Q: The target is a bacterial ChrR-like cupin domain-containing protein, with this sequence: MFRSRTLATLSVAVAALLVTRGPAPSAGHDDKKEMAALHRPDGLKWQDGPPSLPPGAKIAVLEGDPTKPGPFVFRVKVPDGYKIPPHTHPKPERVTIISGTFNLGMGDAFDEKKGEALPAGTYGTWPAGMKHYVWVKGETVVQFHGDGPWVIEYVNPADDPRKGKQ

The starting design is a 79-residue minibinder: MPEELKNMTFDEIVAFLRERFPDLFENPPEGPEAQLAAKFYNEDFQYFFKKAIKEKEAGKLSEEEAIAKLKALYAAYAQ

A model of the two together, with the target as the first chain:
Amino acid sequence: MFRSRTLATLSVAVAALLVTRGPAPSAGHDDKKEMAALHRPDGLKWQDGPPSLPPGAKIAVLEGDPTKPGPFVFRVKVPDGYKIPPHTHPKPERVTIISGTFNLGMGDAFDEKKGEALPAGTYGTWPAGMKHYVWVKGETVVQFHGDGPWVIEYVNPADDPRKGKQ
Amino acid sequence: MPEELKNMTFDEIVAFLRERFPDLFENPPEGPEAQLAAKFYNEDFQYFFKKAIKEKEAGKLSEEEAIAKLKALYAAYAQ
């Protein structure tokens, strides 16, 4: 009978420790958890895309930091005819086609004949390490979300746009 | 590759990269929208650098494999 009551006191001590850590927030200067966040299409702040993507991509971060561990949401905007050579990611990708046409091919050799056209409204997930390649038709906007960091590794190192000039 | 990289040990290549690219081990200051690309550039370098070291230490890569990863990283960021 007395053994079951000893476990209850341990739970109370842990709860008290958590309560004392959080003083009232004075200002949520960069913490979106304290305020509602609305990202209207016309209000996105487009910047130059990651150097790991071929030139011409723009990026808008909606939530989190895709360069670090933790949840993120960002959009990439690419011009008509944009291509991404065969590559992988170390973590699952969660992808939403916002506008335009996102063509997805599987494997380690770029071949437009073997891809699938994914229209706006498509949502997909592909597992970590999946080899794939991309080409778009029309200006295309794609949303990515997941757990960071978002990193890209090219199947053929010669395709890596991060290569410095020799 | 520079000739001297061909004969470096793992510890020598780690030290060489720190000396060769000191700015890549720093995060760019927060600022205008144009700095996000620079943040990815430095963070990608740091990611692959740390991954090679961690995987060697965990026994997932041999020393030779980890050296090859760091040489590839150098080639990607060399001017």

A: Every structure and binding outcome here is a computed prediction, and none has been measured.

Q: Does changing the binder's Gln79 to Phe cost us anything in predicted binding?

A: Yes, a great deal of predicted binding is lost. Gln79 is the binder's last residue, in a loop, and only grazes target Lys165 and Gln166. With Phe, the complex cannot be modelled reliably. An aromatic ring may suit that polar tail poorly, but such faint contacts don't explain so large a loss. The starting design remains the baseline, the best so far.

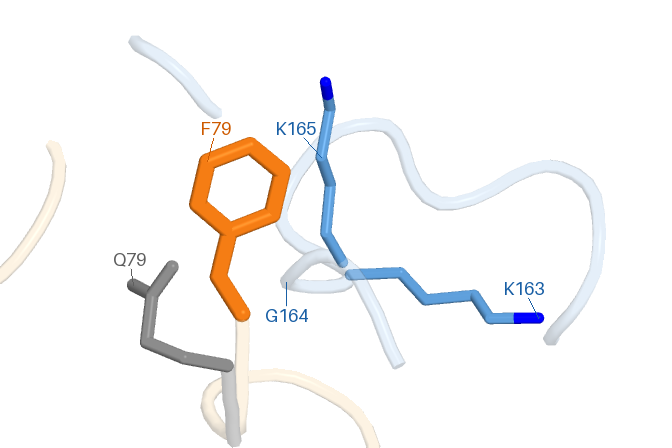
Gln79 to Phe is overlaid on the baseline pose near target Lys163, Gly164 and Lys165, with the old side chain gray, the new one orange and target residues blue. These views use one predicted model apiece and draw its polar contacts as dashes; the text follows the consensus of the predictions, so the two can differ.

Q: Does Tyr47 to Phe make the modelled binder stickier?

A: No, it is predicted to be about equally sticky. In the binder's second helix, Tyr47 rests against target Pro90 and Val151, and Phe does the same. This suggests that the ring does the packing and the hydroxyl is dispensable. Binder Lys69 also gains a salt bridge to target Glu153, with no clear net benefit. The baseline keeps Tyr47.

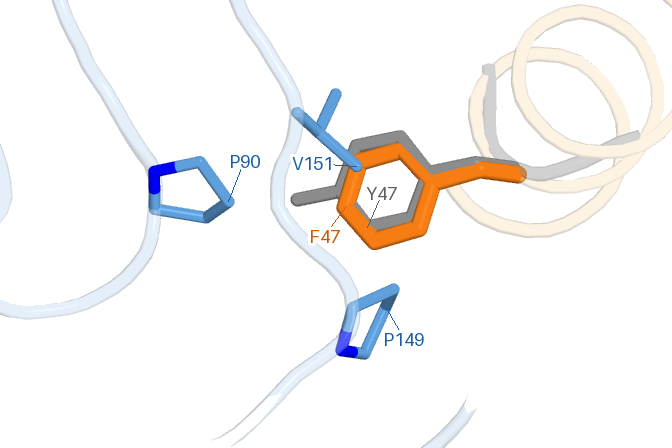
Tyr47 to Phe is shown in the variant's pose, with target Pro90, Pro149 and Val151.

Q: Up, down or flat: how does Asp44 to Arg affect predicted binding?

A: Down, and steeply. Asp44, in the second helix, forms a salt bridge with target Arg162, whereas the Arg variant finds no dependable binding position. Reversing the charge removes that attraction and probably sets two positive side chains against each other. Asp44 stays.

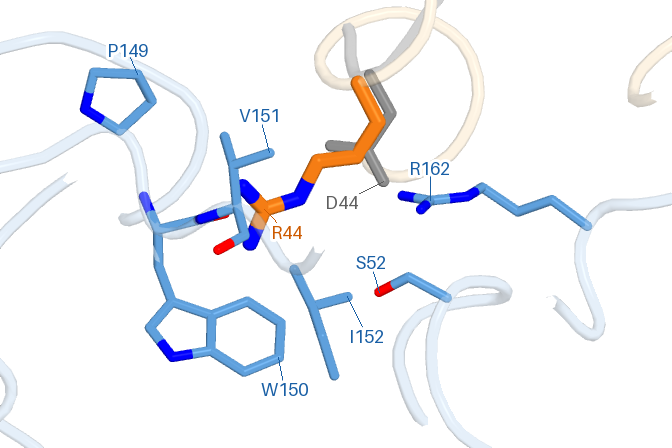
Asp44 to Arg is overlaid on the baseline pose, among target residues including Trp150, Val151 and Arg162.

Q: Does Tyr47 to Lys favour or disfavour binding in the predictions?

A: It strongly disfavours predicted binding. Where Tyr lies against target Pro90 and Val151, Lys leaves the binder's placement uncertain. Since Phe is tolerated here, the likely need is a broad nonpolar face, which a flexible chain with a charged tip supplies poorly. The baseline is unchanged.

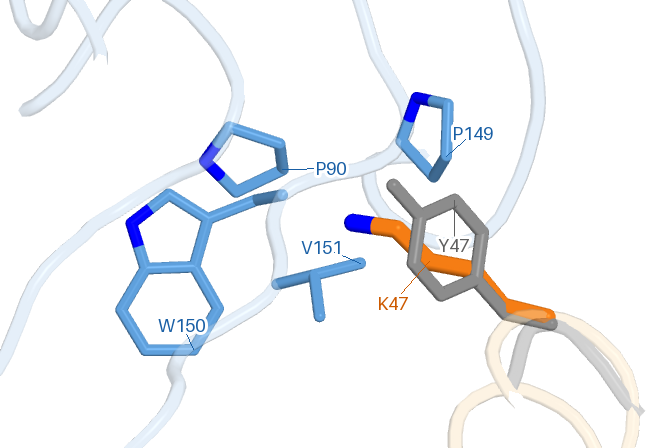
Tyr47 to Lys is overlaid on the baseline pose beside target Pro90, Pro149, Trp150 and Val151.

Q: Does the Ala76 to Val variant enhance predicted binding?

A: Yes, predicted binding improves. Ala76, in the binder's third helix, only brushes target Arg162, Lys163 and Gly164, while Val packs properly against Arg162 and Lys163. Although these residues end in charges, their stems are hydrocarbon, and Val's extra methyl groups plausibly close the gap to them. This variant becomes the baseline.

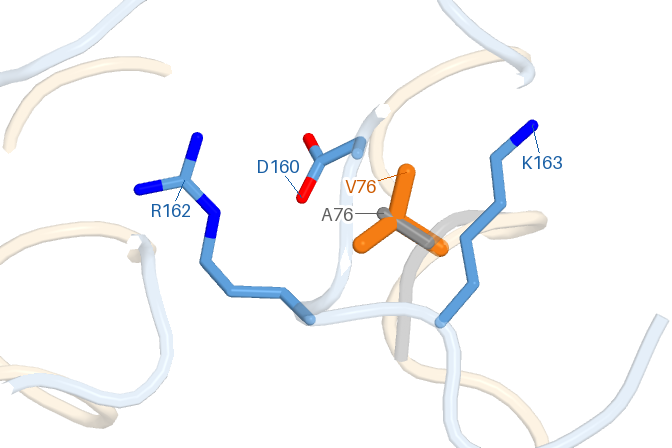
Ala76 to Val is shown with target Asp160, Arg162 and Lys163.

Q: Is there a predicted cost to changing Lys39 to Phe?

A: Yes, a large loss of binding is predicted. Lys39 reaches from the second helix to make a salt bridge with target Asp65, and with Phe no convincing complex emerges. The ring cannot pair with an acid, so the missing charge is a likely cause, though bulk could contribute. Lys39 is retained.

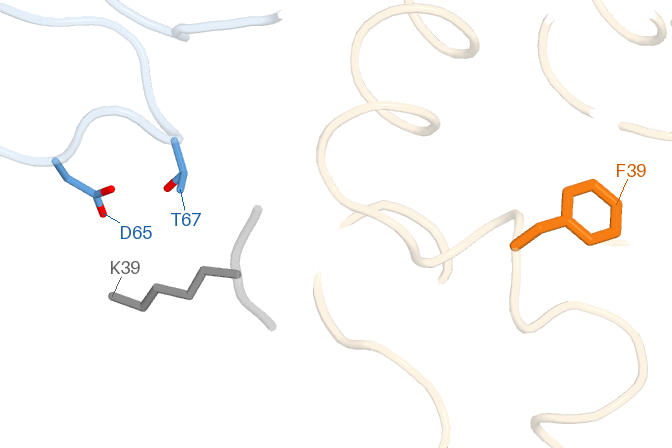
Lys39 to Phe is overlaid on the baseline pose near target Asp65 and Thr67.

Q: Is the binder expected to be stickier with Phe48 to Pro?

A: No, it is expected to be far less sticky. Phe48 packs against target Val151 and Glu153 in the baseline, but the Pro variant has no trustworthy docking arrangement. Proline lacks the backbone NH that a helix uses for hydrogen bonding, so it may distort the second helix as well as shorten the side chain's reach. The substitution is dropped.

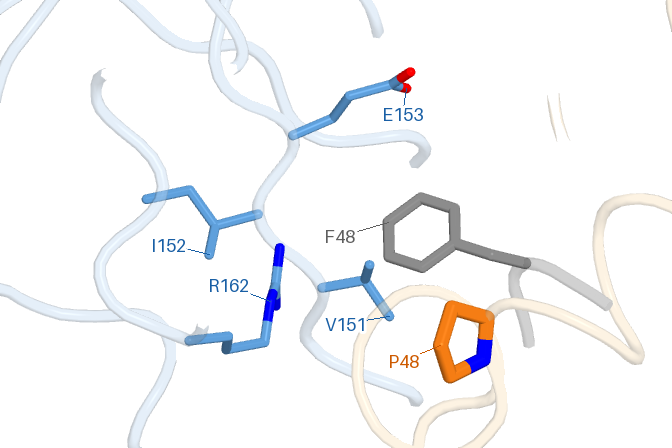
Phe48 to Pro is overlaid on the baseline pose with target Val151, Ile152, Glu153 and Arg162.

Q: Is predicted binding up, down or flat for Leu36 to Lys?

A: Down, by a wide margin. Leu36, early in the second helix, packs against target Gln47 and Ile59 and makes a backbone hydrogen bond to Gln47. With Lys, the prediction cannot place the binder with confidence. Lys has the same backbone groups, so the problem is more likely its charge beside the greasy Ile59. The baseline keeps Leu36.

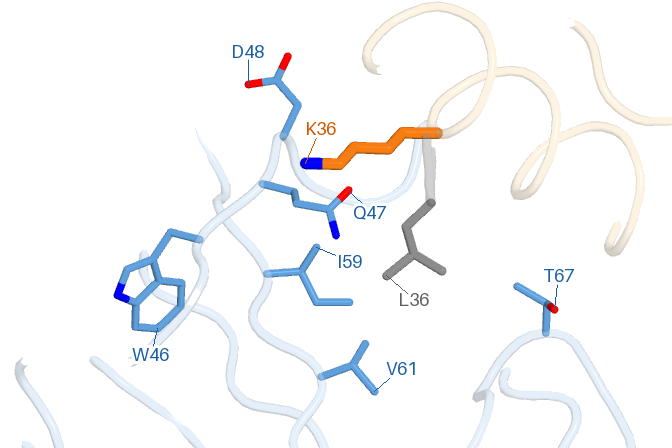
Leu36 to Lys is overlaid on the baseline pose, among target residues including Gln47, Ile59 and Val61.

Q: Does Tyr77 to Asp favour or disfavour modelled binding?

A: It heavily disfavours modelled binding. Tyr77, in the third helix, has only glancing contact with target Arg162. An acid might seem a natural partner for that arginine, yet the Asp variant yields no reliable complex. The contacts don't account for this; perhaps the ring supports the binder's own fold. Tyr77 stays.

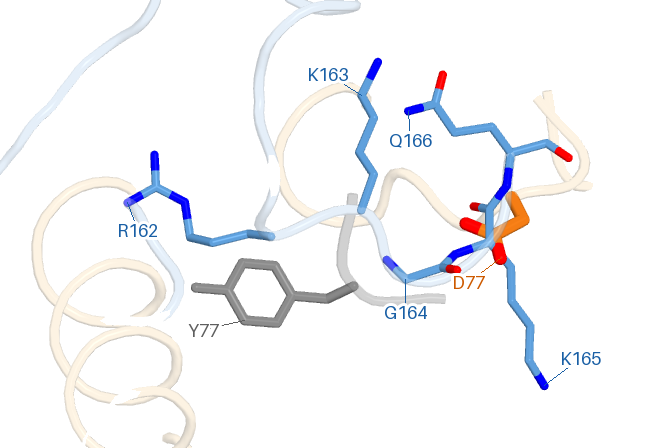
Tyr77 to Asp is overlaid on the baseline pose beside the target stretch from Arg162 to Gln166.

Q: Does Val76 to Gln enhance predicted binding?

A: No, it greatly reduces predicted binding. Val sits against target Arg162 and Lys163, whereas Gln leaves the binding geometry in doubt. With Val ahead of Ala and Gln far behind, this spot appears to suit a compact nonpolar group better than a longer polar one. The baseline keeps Val76.

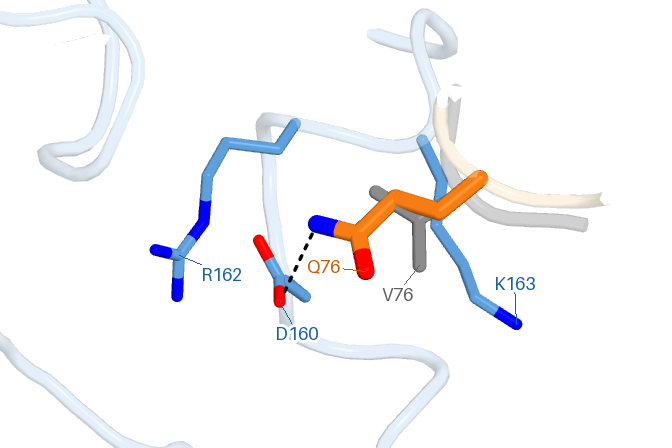
Val76 to Gln is shown with target Asp160, Arg162 and Lys163.

Q: Does Lys39 to Ser cost any binding in the predictions?

A: Yes, the predicted loss is severe. Ser is too short and lacks the charge to reproduce the salt bridge with target Asp65, and no well-defined complex results. A small polar residue and a large aromatic one both fare badly here, which points to the loss of Lys's charge and reach more than to crowding. Lys39 remains.

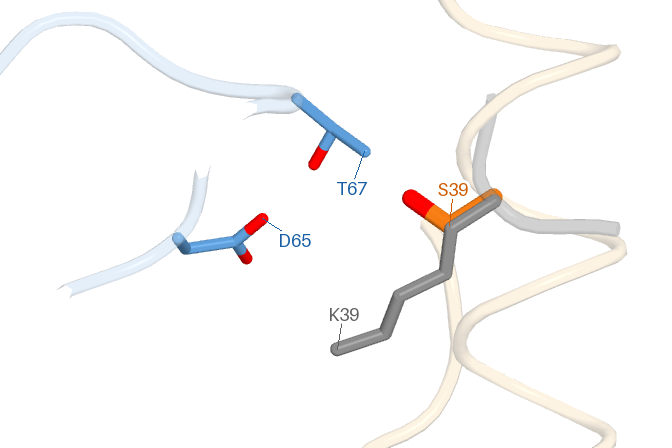
Lys39 to Ser is overlaid on the baseline pose near target Asp65 and Thr67.

Q: Does Glu43 to Met make the binder stickier, as modelled?

A: Yes, it is modelled as stickier. Glu43, in the second helix, touches target Thr67 and forms a salt bridge with target Lys68. Met gives up the bridge, keeps Thr67 and reaches target Pro149 and Val151, while binder Phe48 gains contact with target Arg162. Covering nonpolar surface seems to be worth more here than the charge pair. Met43 joins Val76 in the new baseline.

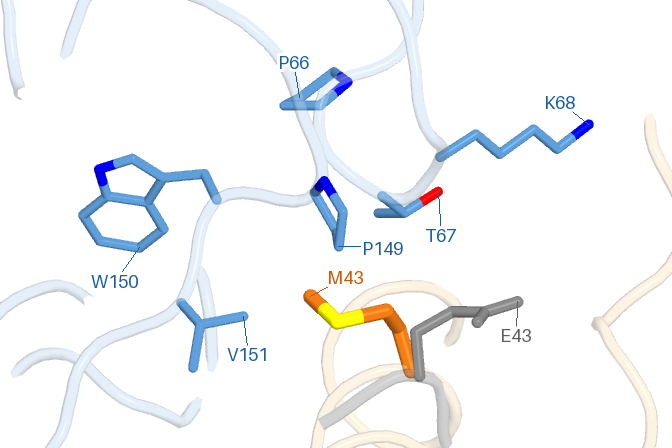
Glu43 to Met is shown among target residues including Thr67, Lys68, Pro149 and Val151.

Q: Up, down or flat: what is predicted for the binder's Ala68 to Glu?

A: Flat. This third-helix position makes no consistent contact with the target as either Ala or Glu, so the added charge presumably has little to act on. Binder Phe48 loses its contact with target Arg162, without an evident penalty. The baseline keeps Ala68.

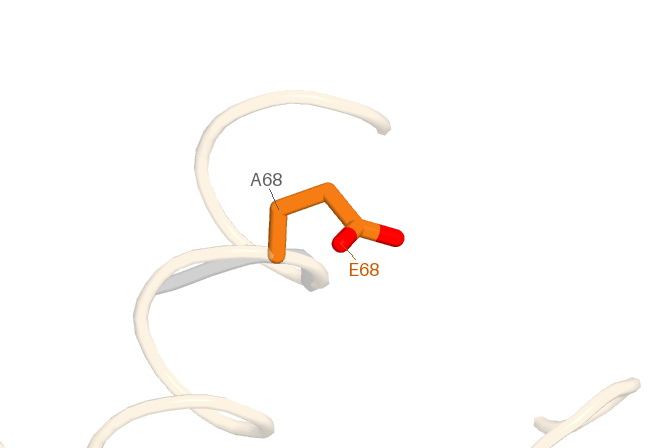
Ala68 to Glu is shown, with no target residue near enough to be drawn.

Q: Does Phe48 to Leu favour or disfavour predicted binding?

A: It favours predicted binding. Phe48 lies against target Val151, Glu153 and Arg162, and Leu keeps Val151 and Glu153. Elsewhere, binder Tyr47 gains contact with target Pro149, binder Lys51 with target Pro90, and binder Lys69 forms a salt bridge to target Glu153. Binder Leu36, meanwhile, loses its backbone hydrogen bond to target Gln47 and its contact with target Val61.

Leu is smaller than Phe and, unlike Pro, suits a helix, so it may let the binder settle into a better overall fit. The Lys69 bridge also appears with Tyr47 to Phe, which brings no gain, so it is unlikely to be the whole explanation. Leu48 is carried into the baseline.

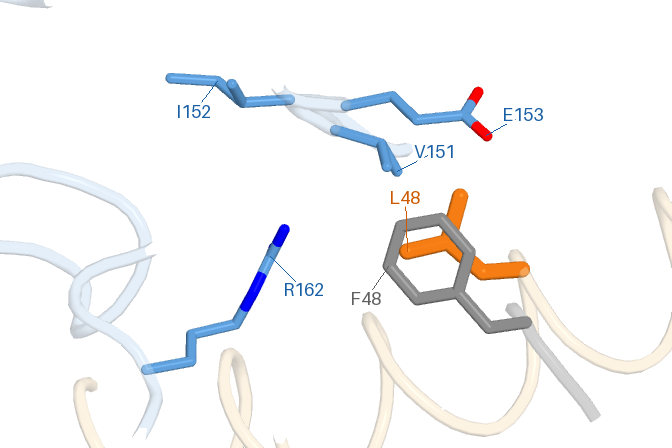
Phe48 to Leu is shown with target Val151, Ile152, Glu153 and Arg162.

Q: Does the Ala72 to Thr variant enhance predicted binding?

A: No, predicted binding is essentially unaltered. Ala72, in the third helix, rests on target Pro157, and so does Thr. The extra methyl and hydroxyl find no new partner, suggesting that Ala already supplies what this contact needs. Ala72 stays.

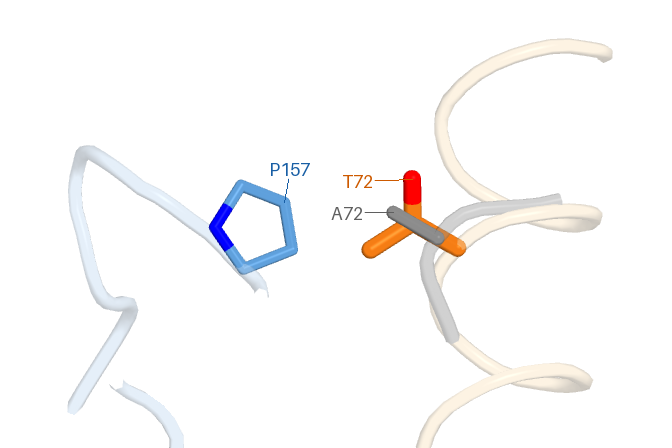
Ala72 to Thr is shown beside target Pro157.

Q: Which design comes out best overall?

A: The one combining Ala76 to Val, Glu43 to Met and Phe48 to Leu. It is predicted to bind far better than the starting design, with a confidently modelled interface. Its sequence is: MPEELKNMTFDEIVAFLRERFPDLFENPPEGPEAQLAAKFYNMDFQYLFKKAIKEKEAGKLSEEEAIAKLKALYAVYAQ

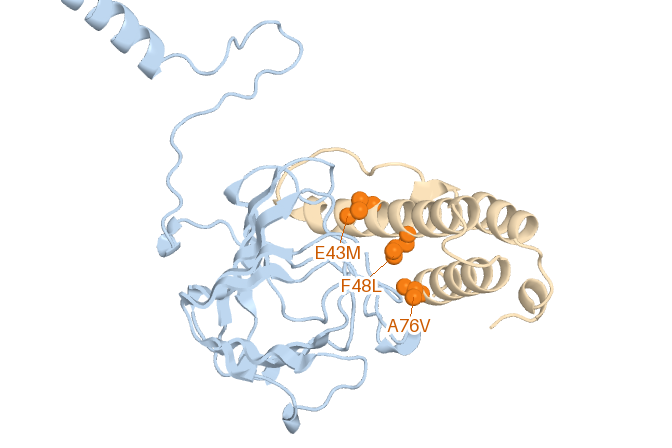
The whole final complex is shown with the target pale blue, the binder pale orange and the side chains that differ from the start as orange spheres.

Q: What does this target want from a binder?

A: The predictions favour a nonpolar face along the binder's second helix. Leu36 covers target Ile59, Met43 reaches target Thr67, Pro149 and Val151, an aromatic ring at 47 lies on target Pro90 and Val151, and Leu does better than Phe at 48, against target Val151 and Glu153. Binder Phe40 sits among target Pro50, Ile59, Pro66, Thr67 and Trp150, and binder Ala37 and Tyr41 meet target Pro51, though no variant tests these positions.

They also favour complementary charges around that face, especially binder Lys39 opposite target Asp65 and binder Asp44 opposite target Arg162. The final model adds salt bridges from binder Lys51 and Lys69 to target Glu153, and from binder Glu30 to target Lys68, whose individual value is untested. On the third helix, compact Val suits position 76 against target Arg162 and Lys163, and Ala suffices at 72.

The predictions argue against Lys at binder positions 36 and 47, proline at 48, Gln at 76, and removing the charge at 39 or reversing it at 44. They also favour leaving Tyr77 and Gln79 in place, since even these lightly contacting residues give large predicted losses when changed to Asp and Phe, respectively.